# Nanobody design against a Fusobacteriales antitoxin epsilon/PezA domain-containing protein

The target was an antitoxin epsilon/PezA domain-containing protein from Fusobacteriales.

Target sequence, possibly one domain of the protein: MASLYEINLRREILREKSAEILADYDKYLDENNISYESLNPVRVLEKIISEIYRNIFKPEYETIEKLNEANIKLDLALEVLKKLN

Starting nanobody, numbered sequentially rather than by an antibody scheme: QVQLVESGGGLAKPGGSLRLSCVATGTINFILAMGWYRQAPGKDRELVAEIKNRGSPKYADSVKGRFTISRDDAKNAVYLQMSDLKSEDTAVYYCNIDMLQVDEDTLSIEDYWGQGTRVTVSS

All structures and binding effects here were predicted by a model, and experiments might show otherwise.

1. The first mutant carried Phe30Arg in CDR1, where the phenylalanine lay against the target's Pro41, Val42 and Leu84. The swap was predicted to be deleterious, so the starting design remained the current lead. The mutant could not be placed on the target with confidence. A charged, flexible arginine was probably a poor substitute for an aromatic ring on this nonpolar patch.

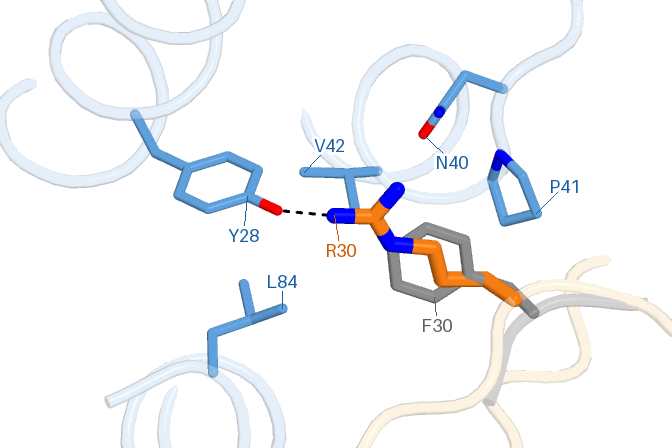
Phe30Arg, with the old side chain in gray, the new one in orange, and target residues including Pro41, Val42 and Leu84 in blue. In every panel, a dashed line is a polar contact in that particular model; the text counts only contacts that most of the models share.

2. Leu107Phe changed a CDR3 leucine that touched the target's Leu45 and Leu76. It was predicted to be strongly beneficial, and this mutant became the current lead. The ring kept those contacts and also reached target Ile48, Ile49, Lys73 and Ala77. Elsewhere in the loop, Leu100 gained contact with target Leu45, Ile109 met target Leu76, and the Asp105 backbone formed a hydrogen bond to target Lys73. The larger side chain appeared to fill a hydrophobic groove between helices that leucine had only partly occupied.

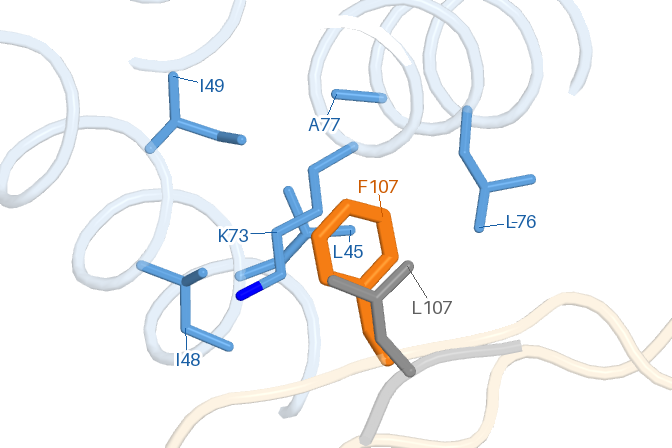
Leu107Phe among target Leu45, Ile48, Ile49, Lys73, Leu76 and Ala77.

3. In CDR1, Leu32Asp replaced a leucine resting on the target's Val80, Lys83 and Leu84. The prediction was strongly deleterious, and no reliable bound arrangement emerged. Although an aspartate could in principle pair with the lysine, the cost of burying its charge beside valine and leucine probably outweighed any such attraction.

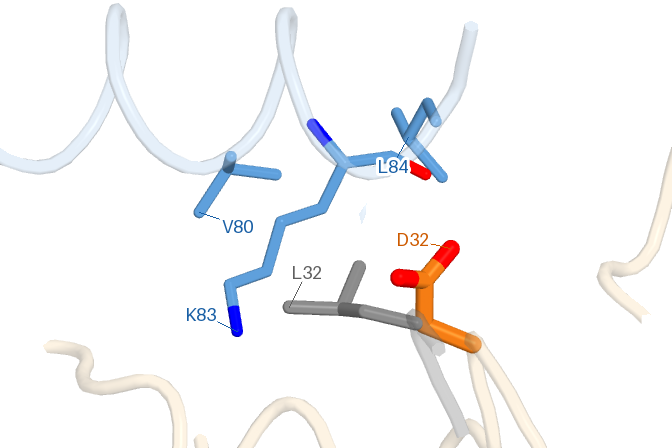
Leu32Asp beside target Val80, Lys83 and Leu84.

4. Leu32Thr put a small, uncharged polar residue in place of the same leucine, next to target Val80, Lys83 and Leu84. This too was predicted to be strongly deleterious. Threonine still touched Lys83 and Leu84 but no longer Val80, and the binder's Asn53 lost both its hydrogen bond to target Tyr28 and its contact with target Leu84. The position seemed to need leucine's reach as well as its nonpolar character.

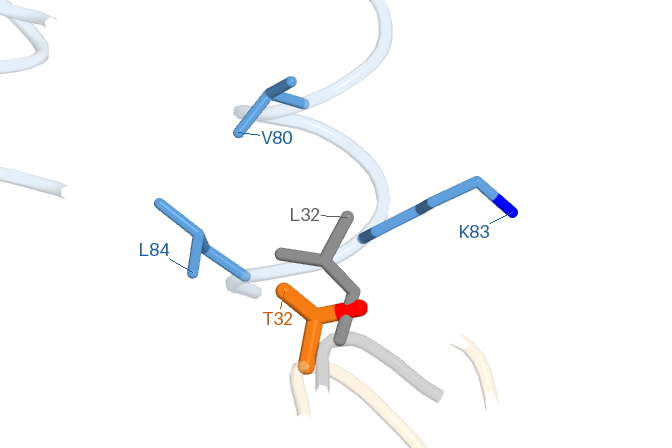
Leu32Thr with target Val80, Lys83 and Leu84.

5. The CDR2 swap Lys52Asn removed a lysine that hydrogen-bonded to the backbone of target Lys82 and leaned on target Lys83. Predicted to be beneficial, it was carried into the current lead. Asn52 bonded to the backbone of target Asn85 instead. The binder's Glu50 gained a salt bridge with target Lys83, while its Ile109 lost contact with that lysine. Removing a positive charge near the target's lysines may have eased repulsion and let Lys83 pair with the glutamate.

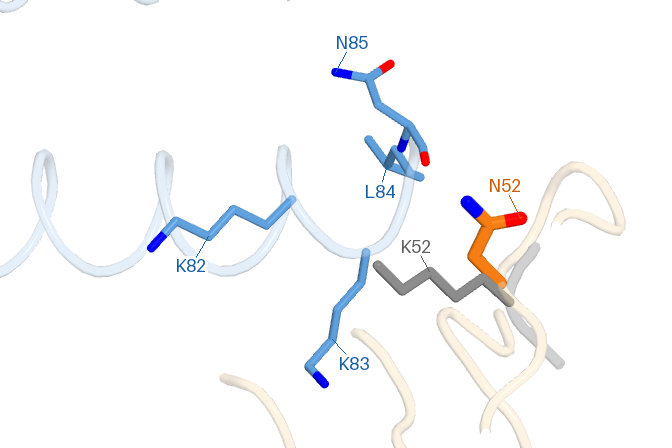
Lys52Asn near target Lys82, Lys83, Leu84 and Asn85.

6. Phe107Ser took away the CDR3 ring that sat among target Leu45, Ile48, Ile49, Lys73, Leu76 and Ala77. A strongly deleterious effect was predicted. Serine only grazed Leu45, Ile48 and Leu76. The binder's Ile109 regained contact with target Lys83, but the nanobody lost its Glu50 salt bridge, its Asp105 backbone hydrogen bond and the contact of Leu100 with target Leu45. A small polar residue presumably left the groove empty and the loop less well anchored.

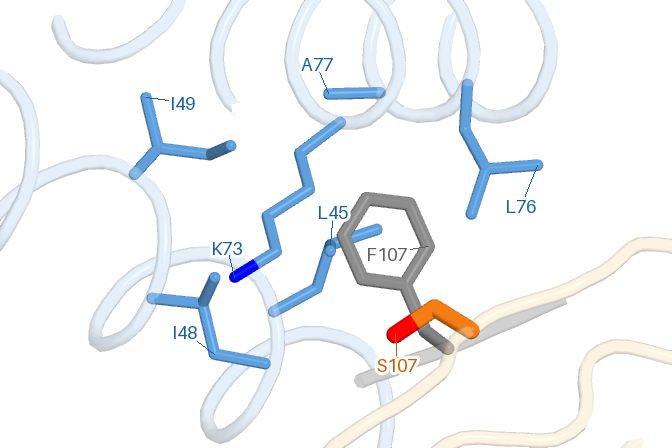
Phe107Ser facing target Leu45, Ile48, Leu76 and their neighbors.

7. Leu100Ile exchanged one isomer for another in CDR3, where leucine contacted the target's Pro41, Leu45 and Val80. The mutant was predicted to be strongly deleterious, and its position on the target was uncertain. Since size and hydrophobicity hardly changed, shape was the likely cause: isoleucine branches next to the backbone, which may have spoiled the fit or the loop's conformation.

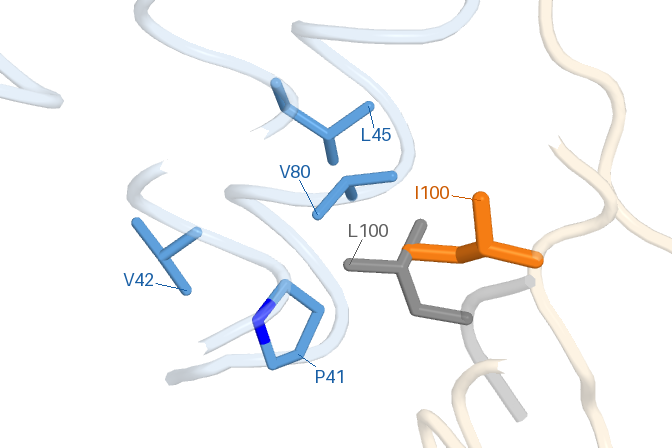
Leu100Ile with target Pro41, Val42, Leu45 and Val80.

8. Thr106Ile altered a CDR3 threonine that only brushed target Ile48. The swap came out as deleterious in the prediction. Isoleucine made no lasting contact with the target, the binder's Phe107 lost touch with target Ile49, and the salt bridge from binder Glu50 to target Lys83 disappeared. The added nonpolar surface found no partner and may have shifted the neighboring ring.

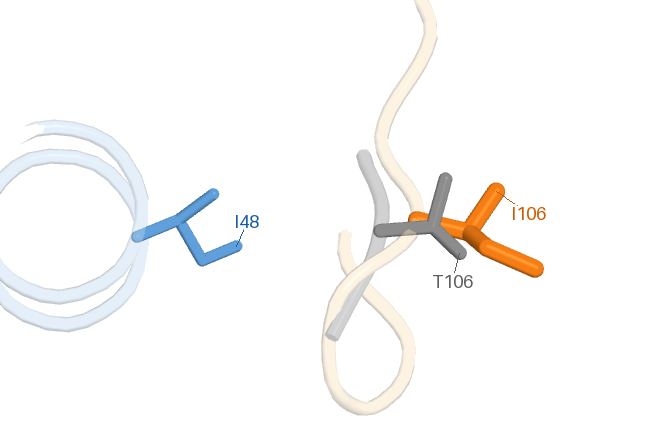
Thr106Ile near target Ile48.

9. With Phe107Ile, an aliphatic side chain replaced the ring lodged between target Leu45, Ile48 and Ile49 on one side and Lys73, Leu76 and Ala77 on the other. It was predicted to be deleterious. Isoleucine kept much of this packing but missed Ile49 and Ala77. The binder's Phe30 and Asn53 also lost contact with target Leu84, as did its Leu100 with target Leu45. Taken with leucine and serine, this suggested that the groove rewarded both hydrophobicity and the reach of a ring.

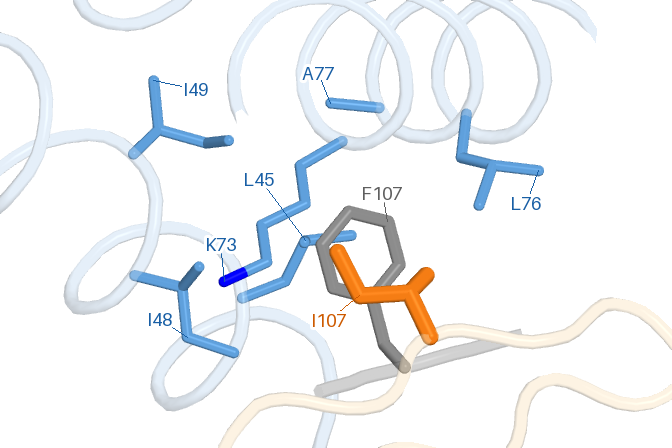
Phe107Ile among target Leu45, Ile48, Ile49, Lys73, Leu76 and Ala77.

10. This mutant combined Ile31Val in CDR1 with Asp98Tyr and Asp111Ser in CDR3. Of the old residues only Asp98 steadily engaged the target, through packing and a salt bridge with Lys83. The combination was predicted to be beneficial, and all three swaps entered the current lead. Tyr98 lay against target Lys83, while Val31 and Ser111 made no steady contact. In CDR2, Glu50 added packing against that lysine, Lys58 bonded to the backbone of target Lys82, and Asn52 moved its hydrogen bond from the backbone of target Asn85 to that of Leu84. Binder Phe30 lost contact with target Leu84, and binder Asn53 lost its bond to target Tyr28. The tyrosine ring may have suited the lysine's hydrocarbon stem, but no swap was tested alone, so none could be given the credit.

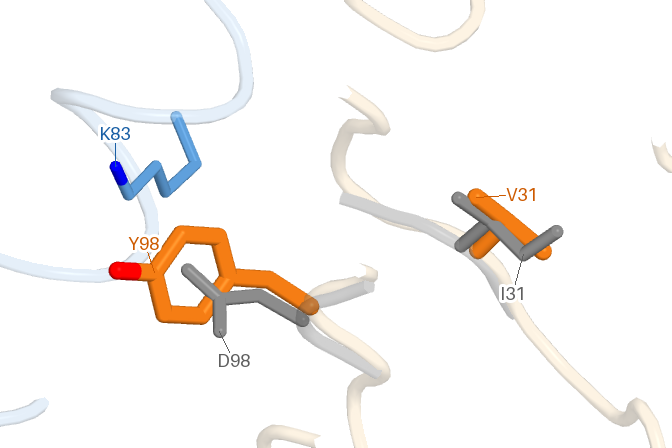
Asp98Tyr and Ile31Val, shown with target Lys83.

11. Asp105Ser changed a CDR3 residue whose backbone hydrogen-bonded to target Lys73. The predicted effect was neutral, and the current lead kept its aspartate. Serine made the same bond, probably because a main-chain interaction depended little on which of these side chains was attached.

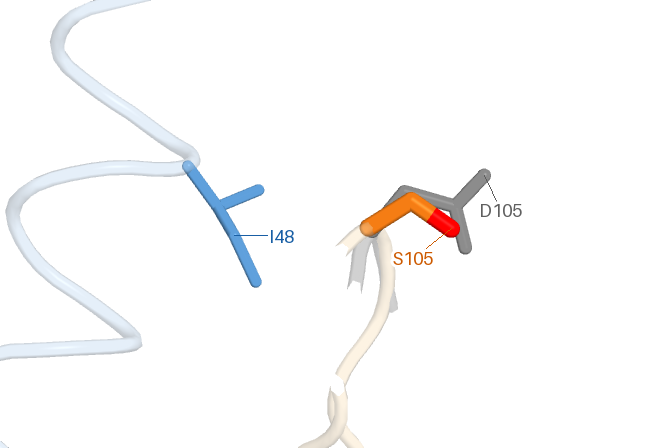
Asp105Ser, shown with target Ile48.

12. Leu100Val shortened the CDR3 leucine that nestled against target Pro41, Leu45 and Val80. This swap was predicted to be strongly deleterious, and it gave no trustworthy model of the complex. Valine shares isoleucine's branching next to the backbone and has less reach than leucine, which strengthened the inference that this site depended on leucine's shape.

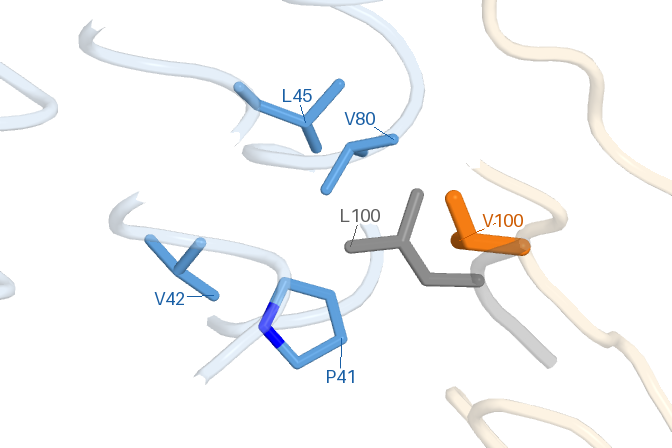
Leu100Val beside target Pro41, Val42, Leu45 and Val80.

13. Leu32Arg, Leu100Ala and Val102Pro were made together. In the current lead, Leu32 touched target Val80, Lys83 and Leu84, Leu100 touched target Pro41, Leu45 and Val80, and Val102 touched target Pro41 and Val44. The set was predicted to be deleterious, and the nanobody docked differently. Its Arg32 lay against target Leu22, Tyr36 and Glu46 and formed salt bridges with Asp26 and Glu46. Its Ala100 met the target's Arg54, which Pro102 only skimmed. Changing so much of the hydrophobic face probably undermined the original binding mode, and the new charge pairs did not appear to compensate.

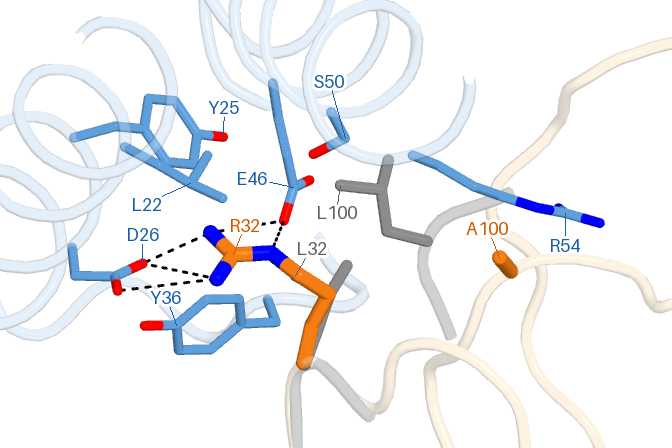
Leu32Arg and Leu100Ala, with the old binder laid onto the new pose and target residues including Leu22, Asp26, Tyr36, Glu46 and Arg54.

14. Another mutant joined Ala33Glu in CDR1 to Leu100Glu and Phe107Ile in CDR3. Ala33 had made glancing contact with target Lys83, Leu100 had covered target Pro41, Leu45 and Val80, and Phe107 had filled the groove around target Ile48 and Leu76. Together the swaps were predicted to be strongly deleterious, with no dependable placement on the target. Phe107Ile alone had done less harm, so the glutamates probably added to it, plausibly through the charge brought to the nonpolar site of residue 100.

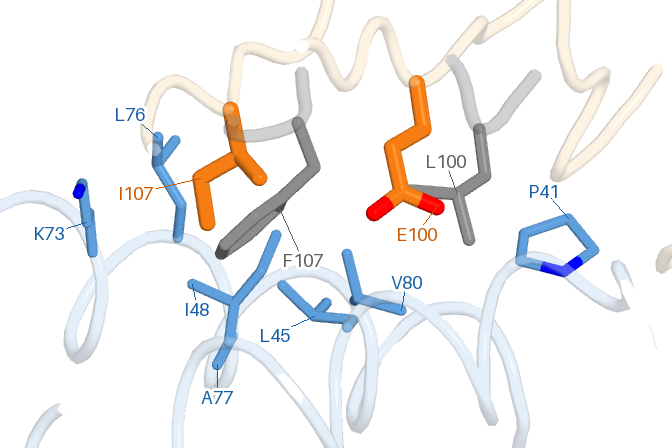
Phe107Ile and Leu100Glu with target residues including Pro41, Leu45, Ile48, Leu76 and Val80.

15. Leu32Phe enlarged the CDR1 side chain that contacted target Val80, Lys83 and Leu84. The change was predicted to be deleterious. Phenylalanine kept Val80 and Lys83 but lost Leu84. The binder's Ala33 gained packing against target Lys83, its Asn52 bonded to that lysine's backbone, and its Asn53 bonded to target Tyr28. These mixed contact changes did not readily explain the result, though the ring may have fitted the site less well than leucine.

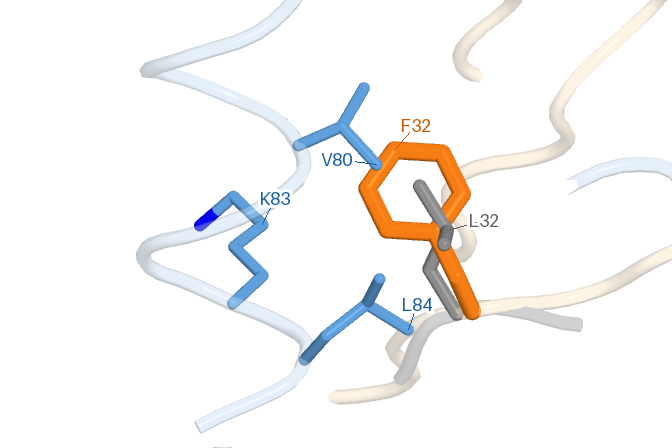
Leu32Phe next to target Val80, Lys83 and Leu84.

16. Val102Trp, Phe107Val and Ile109Trp redistributed bulk along CDR3. Val102 had rested on target Pro41 and Val44, Phe107 in the groove between the helices, and Ile109 on target Leu76, Glu79 and Val80. The predicted outcome was strongly deleterious, and the model settled on no convincing complex. Valine probably underfilled the groove, as other smaller residues had, and the tryptophans may have crowded their sites, but these effects could not be separated.

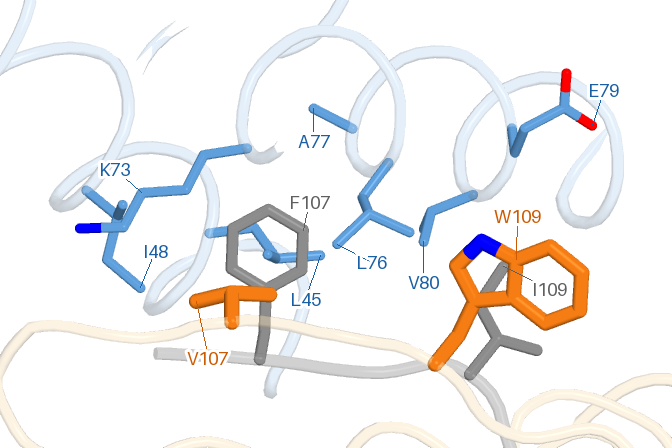
Phe107Val and Ile109Trp with target residues including Leu45, Ile48, Leu76, Glu79 and Val80.

17. In the binder's CDR2, Arg54Asn replaced an arginine that lay against target Tyr28 and formed a salt bridge with target Glu31. It was predicted to be neutral and was not carried forward. Asn54 hydrogen-bonded to the backbone of target Leu84, while binder Asn52 switched from that backbone to target Asn85's. Binder Asn53 regained its bond to target Tyr28 and its contact with target Leu84. One polar network seemed to have replaced another of similar worth.

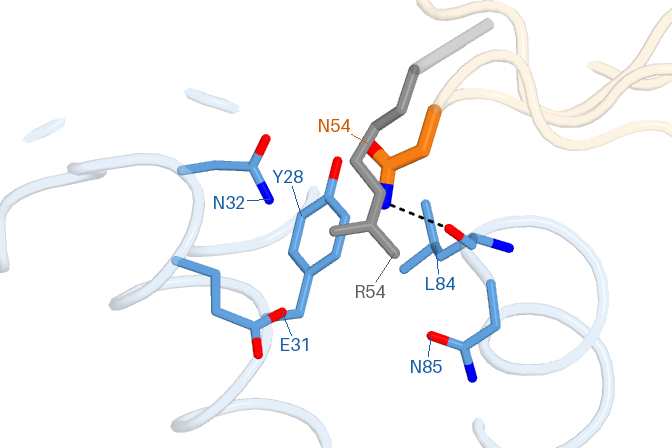
Arg54Asn with target Tyr28, Glu31, Asn32, Leu84 and Asn85.

The best design overall was mutant 10, which carried Ile31Val, Lys52Asn, Asp98Tyr, Leu107Phe and Asp111Ser. Relative to the starting nanobody, these swaps together were predicted to be strongly beneficial, and the interface was modelled with confidence.

Final sequence: QVQLVESGGGLAKPGGSLRLSCVATGTINFVLAMGWYRQAPGKDRELVAEINNRGSPKYADSVKGRFTISRDDAKNAVYLQMSDLKSEDTAVYYCNIYMLQVDEDTFSIESYWGQGTRVTVSS

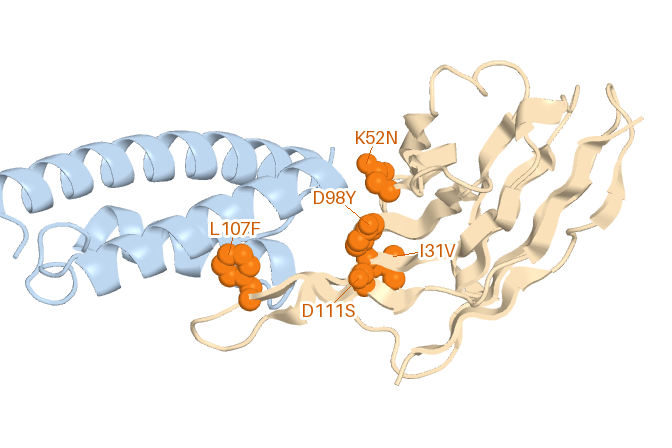
The whole final complex, with the target in pale blue, the binder in pale orange and the side chains that differ from the start as orange spheres.

The predictions favored a binder that covered the target's hydrophobic helical face with closely fitted nonpolar side chains. At binder position 107 they preferred phenylalanine, which spanned the groove from target Leu45, Ile48 and Ile49 to Lys73, Leu76 and Ala77, over leucine, isoleucine or serine. At position 100 they favored leucine against target Pro41, Leu45 and Val80, where even isoleucine and valine were strongly disfavored. Leucine was also preferred at position 32, against target Val80, Lys83 and Leu84, over acidic, smaller polar or aromatic replacements. The binder's Phe30, Val102 and Ile109 completed this surface, although the last two were never varied alone.

Around that core, the predictions favored partners for the target's C-terminal residues: asparagine rather than lysine at binder position 52 to bond with the backbone, in a design where Glu50 and Tyr98 flanked target Lys83. Binder positions 54 and 105 each accepted another polar residue without predicted gain or loss. The changes to avoid, according to the predictions, were charges on the hydrophobic patches, a smaller side chain at 107, branching next to the backbone at 100, and a more hydrophobic residue at 106, where isoleucine found nothing to rest against.